# Design review: a minibinder against a PadR family regulator

The target is a PadR family transcriptional regulator from the Bacteroidota/Chlorobiota group.

Target sequence: MNQSLCKFFILRALYDEPLHGYGVTRAVDEQTDGFCVPTEGTVYPILREFKECGCAEATEETHNGRQRKVYRLTEKGRRAFERGVEVWRDALEHVERASETVAT

Starting binder, 77 residues: SKEELEKIKKLFSRFFLEFAFDFILKEVISDDSKSSTKEILKKGAKQAYEKIKKELKGNEELRKFLEKLYEEVLKEI

A model of the two together, with the target as the first chain:
């Protein structure tokens, strides 16, 4: 149920900067004030899906002598996020206006 | 009641956003950009309506309220 929202916030996190997997989890937790609390078990399958569809890519980077995967959005992933923001904003406005009408 | 309106509004908003975003992702995955924003919003609203309607089986007052909200959302889109 919350998986689509977690996907959106993962895109948002990567839109701001490239991140390793733990960094993505932390960013989503902070951005949602704990509303969407992904675990690494939730985040990694989503990142894999984004890689498979061409929305994200991963590179190996050395940090303190150890390799780790750093994820970043492709241009396709950036467009997906930008489109999602548009749709999300429009949806909220439509519901708000409809609620006012139904309440009267 | 006011509480019932807020309950239906919250449920509808949540699922509407989730389904609309799911349609965005499906189009991105398929490299298919045929749908307009309006079409995506209509699809998401419809799926949210149908999902919540099932969850409200047996509660006709809330179902009628949900239907009114859905119809008004369609007018706004």
């Amino acid at each position: 149920m919350n998986q689509s929202l977690c996907k959106f916030f993962i895109l948002r996190a990567l839109y701001d900067e490239p991140l390793h997997g733990y960094g993505v989890t932390r960013a989503v937790d902070e951005q949602t004030d704990g509303f969407c609390v992904p675990t690494e078990g939730t985040v990694y399958p989503i990142l894999r899906e984004f890689k498979e569809c061409g929305c994200a890519e991963a590179t190996e980077e050395t940090h303190n002598g150890r390799q780790r995967k750093v994820y970043r959005l492709t241009e396709k992933g950036r467009r997906a996020f930008e489109r999602g923001v548009e749709v999300w904003r429009d949806a909220l406005e439509h519901v708000e206006r409809a609620s006012e009408t139904v309440a009267t | 009641s006011k509480e019932e309106l807020e309950k239906i509004k919250k449920l509808f908003s949540r699922f509407f956003l989730e389904f609309a975003f799911d349609f965005i992702l499906k189009e991105v995955i398929s490299d298919d950009s045929k749908s307009s924003t309006k079409e995506i919003l209509k699809k998401g609203a419809k799926q949210a309506y149908e999902k919540i309607k099932k969850e409200l089986k047996g509660n006709e007052e809330l179902r009628k309220f949900l239907e009114k909200l859905y119809e008004e959302v369609l007018k706004e889109i």

Every structure and binding outcome here was computed rather than measured.

Round 1. For the I77N variant, predicted binding stayed about the same. At the binder's C-terminus, isoleucine had rested against target H94, whereas the polar asparagine lay against target R97. Elsewhere, binder E6 gained a hydrogen bond to target T104 and binder K9 lost its salt bridge to target E96, changes that may have offset each other. The starting design remained the incumbent.

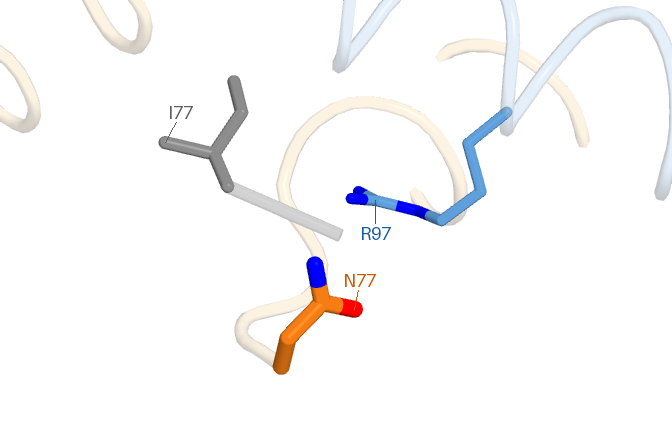
I77N near target R97, with the old binder laid onto the new pose, the old side chain gray, the new one orange and the target residue blue. Dashes in these pictures mark polar contacts in a single prediction; the text counts only contacts that most of the models share.

Round 2. Judged against the incumbent, D22E/E27R diminished predicted binding. In binder helix 1, D22 had hydrogen-bonded to target S4 and E27 had grazed target R83. The variant could not be placed reliably. A longer acid might have overshot S4, and an arginine might have been repelled by R83, but neither effect was isolated. Both mutations were dropped.

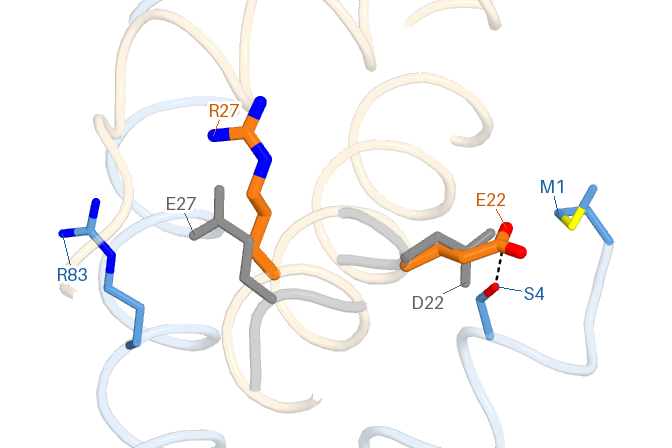
D22E/E27R with target M1, S4 and R83.

Round 3. In a word, the prediction for S35L was better. This binder loop residue hydrogen-bonded to target R83 through the backbone, both as serine and as leucine. Binder E18 picked up target N2 while binder F15 left target M1. These contacts did not explain the gain, though leucine may have altered how the loop sat. S35L entered the incumbent.

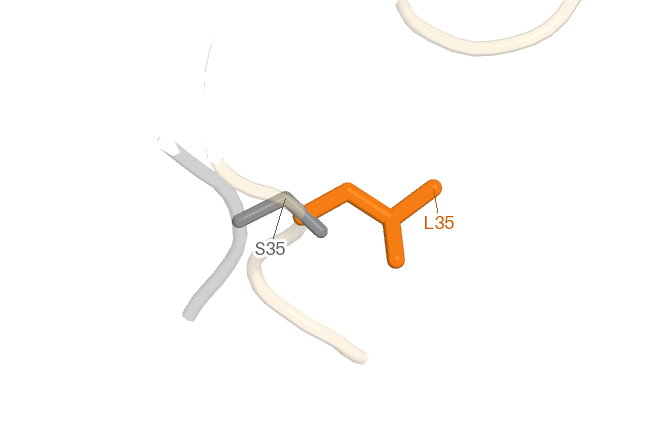
S35L, with no target residue near enough to be drawn.

Round 4. For the D22H/E72K variant, predicted binding deteriorated sharply. Histidine replaced the aspartate bonded to target S4, and lysine reversed the charge of a helix 3 residue that had lain against target A98, T101 and V102. With no trustworthy model of the complex, the loss could not be traced to either mutation, and neither was kept.

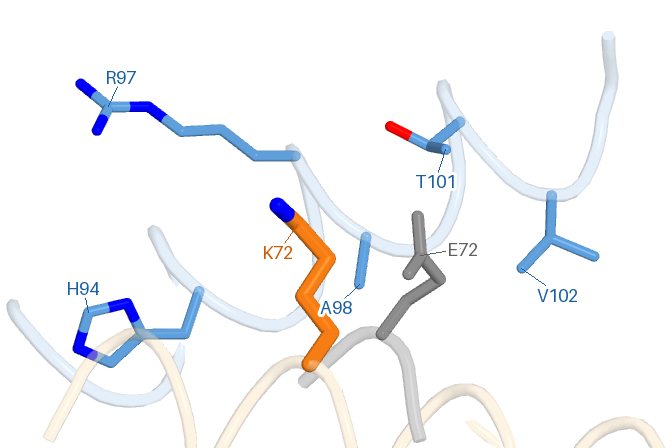
E72K with target H94, R97, A98, T101 and V102, the variant laid onto the earlier design's pose.

Round 5. Against the incumbent, E18R/E72Y greatly diminished predicted binding. Binder E18, in helix 1, had touched target N2, and binder E72 had met the target's C-terminal helix. Both acids gave way to bulkier residues, and the binder's placement again became uncertain. Changed charge or crowding could have been responsible. The pair was discarded.

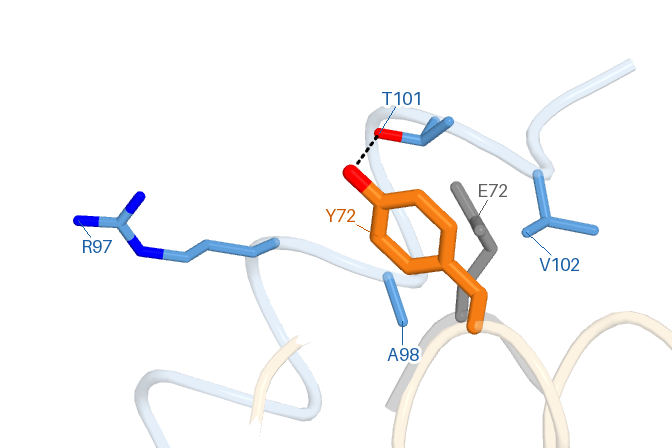
E72Y with target R97, A98, T101 and V102.

Round 6. Summed up in a word, the prediction for I29V was worse. Near the end of binder helix 1, valine still touched target C53, as isoleucine had, while binder E18 lost target N2. Being one carbon smaller, valine perhaps filled the space less well, though the contacts offered little evidence. Isoleucine stayed.

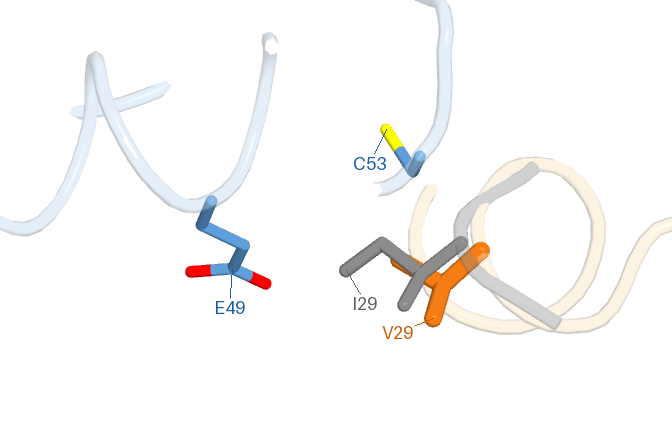
I29V with target E49 and C53.

Round 7. For the R14N/S36Q variant, predicted binding fell steeply. Binder R14, in helix 1, had only brushed target F35, and loop residue S36 had only brushed target R83. Neither replacement held a lasting contact. In binder helix 3, E76 gained a backbone hydrogen bond to target H94 and L69 lost target S99. Such small shifts left the size of the loss unexplained. The incumbent stood.

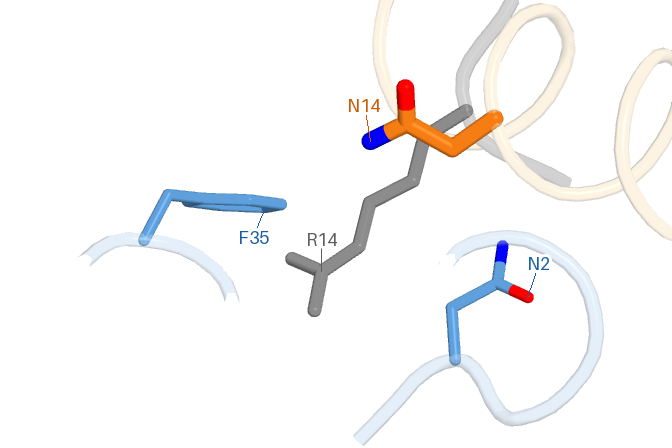
R14N with target N2 and F35.

Round 8. Judged against the incumbent, F16K/I77M gave far weaker predicted binding. The ring of binder F16, in helix 1, had covered target A91 and V95, while binder I77 had met target H94. No dependable complex emerged. Since position 77 had tolerated asparagine, the likelier cause was lysine's charge on a hydrophobic patch. Both mutations were set aside.

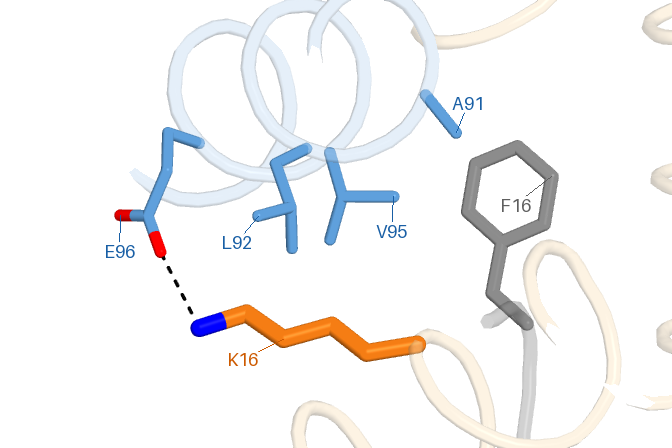
F16K with target A91, L92, V95 and E96.

Round 9. The one-word prediction for F16Y/F21L was better. Binder Y16 preserved the ring contacts with target A91 and V95 and added a hydrogen bond to target H94, which its hydroxyl presumably allowed. Further along helix 1, leucine at 21 kept target F8 and G84 but traded K7 for W88, a plausible fit for a flexible hydrophobic side chain between aromatic rings. Binder E76 also gained a salt bridge to target R97. The credit could not be divided, and both mutations were carried forward.

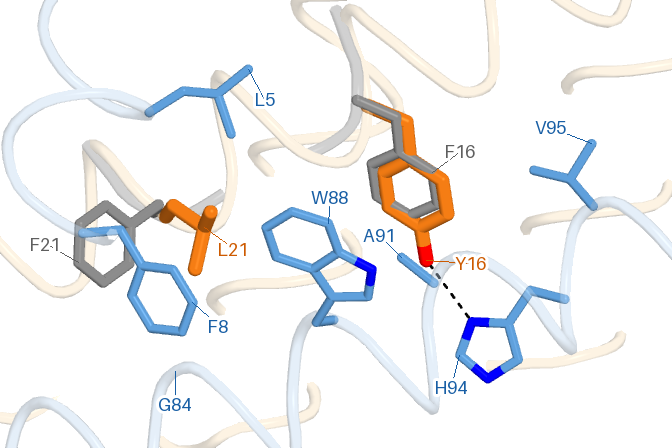
F16Y/F21L with target L5, F8, G84, W88, A91, H94 and V95.

Round 10. For the L17V/F65L variant, predicted binding improved. In binder helix 1, L17 had touched target L5 and W88, and valine instead met W88 and L92. In helix 3, shrinking F65 to leucine nearly removed its contact with target V102, while the binder's own L5 gained V102 and A103. The smaller side chains may have let the helices settle differently, although binder I29 lost target C53. Both mutations joined the incumbent.

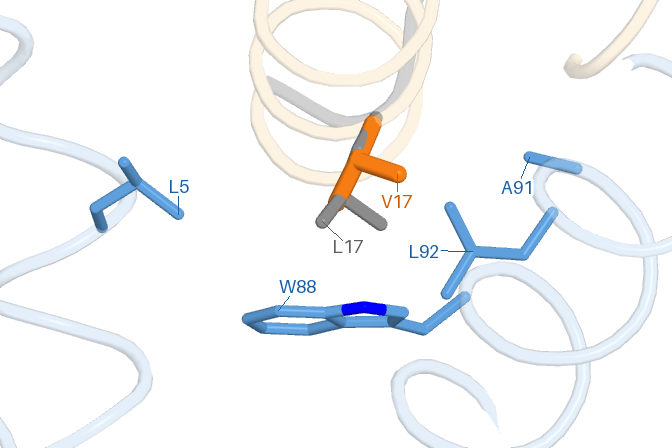
L17V with target L5, W88, A91 and L92.

Round 11. Compared with the incumbent, E18F/L41W reduced predicted binding. Phenylalanine at binder position 18 kept target L5 and exchanged N2 for M1. In binder helix 2, L41 had sat against target A91 and H94, whereas tryptophan left A91 and met D90 and H94. The large ring may have been unable to occupy leucine's place, but losing the acid at 18 could also have mattered. Neither was retained.

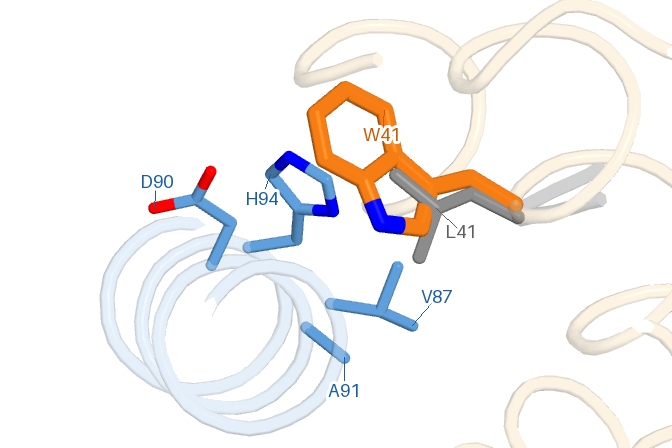
L41W with target V87, D90, A91 and H94.

Round 12. Put briefly, the prediction for L21F/L41T was far worse. Phenylalanine, restored at binder position 21, kept target F8, G84 and W88 and added V87. The small, polar threonine at 41 lost target A91 and only skimmed V87 and H94. Binder V17 also lost target L92. Poorer hydrophobic filling at 41 and crowding at 21 were both plausible causes. Both leucines stayed.

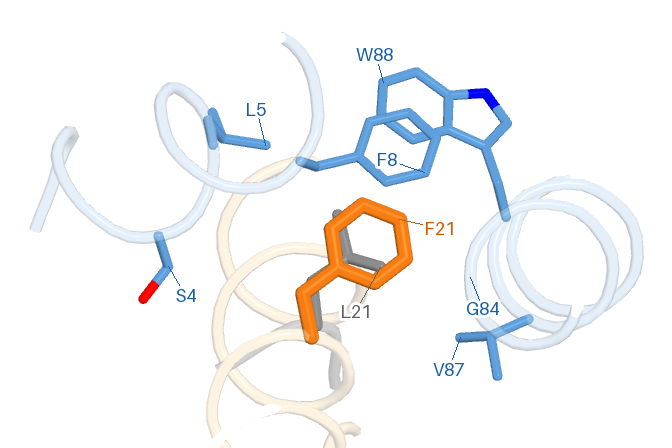
L21F with target S4, L5, F8, G84, V87 and W88.

Round 13. For the L25F/T37K variant, predicted binding improved. In binder helix 1, L25 had by now been touching only target S4, while phenylalanine also reached K7, F8, L11 and F50, apparently filling a largely hydrophobic pocket. In helix 2, T37 had made only glancing contacts around target V87 and D90. The longer lysine laid its chain against V87 and formed a salt bridge with D90. Either mutation could have driven the gain, and both were adopted.

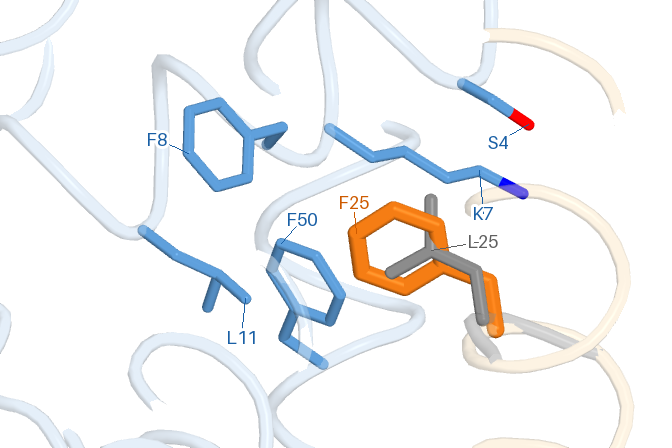
L25F with target S4, K7, F8, L11 and F50.

Round 14. Judged against the incumbent, E72W made no appreciable change to predicted binding. Tryptophan in binder helix 3 kept the glutamate's contacts with target A98 and T101 but lost V102. The site seemed to have room for a large ring without rewarding it. Glutamate was kept.

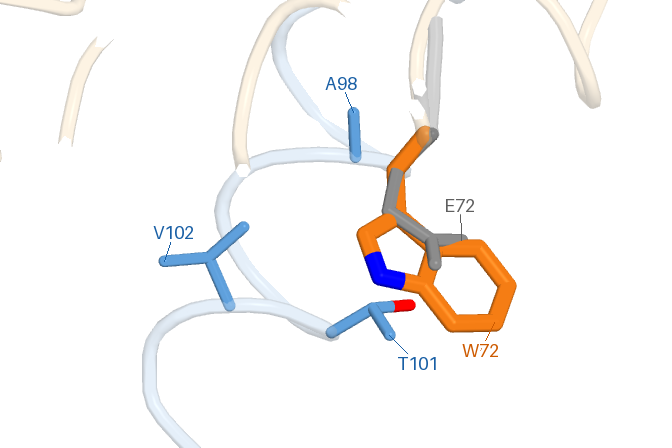
E72W with target A98, T101 and V102.

Round 15. In a word, the prediction for E72A was neutral. Alanine retained only target A98, and binder K37 added packing against target D90. With both small and large uncharged residues tolerated, binder position 72 appeared to contribute little. That shifted suspicion toward D22H and E18R in rounds 4 and 5, without clearing lysine or tyrosine at 72. The incumbent was unchanged.

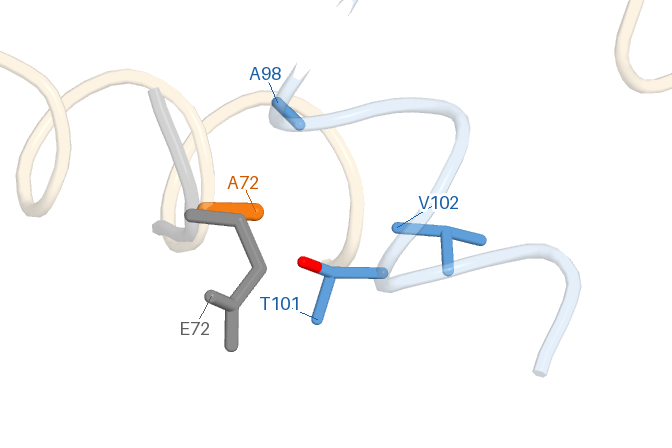
E72A with target A98, T101 and V102.

Round 16. For the E18D/L35H variant, predicted binding deteriorated. Binder E18 had lain against target L5, but the shorter aspartate only grazed the target's N-terminal residues. Histidine at binder position 35 lost the backbone hydrogen bond to target R83, suggesting a shifted loop, and binder F25 lost target F50. Either mutation could have loosened the fit, so both were dropped.

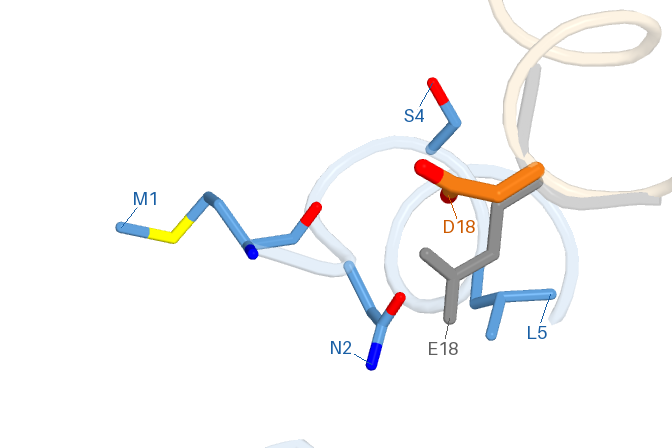
E18D with target M1, N2, S4 and L5.

The best design was the incumbent from round 13, carrying F16Y/L17V/F21L/L25F/S35L/T37K/F65L. Its predicted binding was far better than that of the starting design, and its interface was modelled with confidence.

Final binder: SKEELEKIKKLFSRFYVEFALDFIFKEVISDDSKLSKKEILKKGAKQAYEKIKKELKGNEELRKLLEKLYEEVLKEI

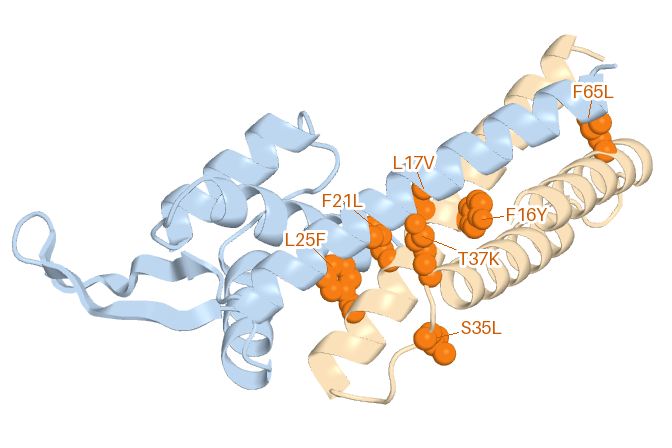
The whole final complex, with the target pale blue, the binder pale orange and the side chains that differ from the start as orange spheres.

The predictions favored a hydrophobic face on binder helix 1, sized to each site. They preferred tyrosine at 16 against target A91, V95 and H94, valine at 17 and leucine at 21 around target W88, phenylalanine at 25 against target F8, L11 and F50, and isoleucine over valine at 29. In binder helix 2, they favored leucine at 41 against target A91 and H94, and lysine at 37 opposite target D90. Leucine at 35 helped for unclear reasons. Apart from those at 29 and 35, these preferences rested on paired mutations.

Polar contacts in the final model included binder D22 with target S4, and salt bridges from binder K9, E27 and E76 to target E96, R83 and R97, respectively. Binder helix 3 lay along the target's C-terminal helix, where position 72 and the terminal residue 77 tolerated substitution without a predicted gain.

With the same caution about pairs, the predictions argued against a charge at binder position 16, a much larger or a small polar residue at 41, histidine at 35, and replacing the acids at 18 and 22, even with another acid. They also disfavored R14N/S36Q, although both positions had made little contact with the target.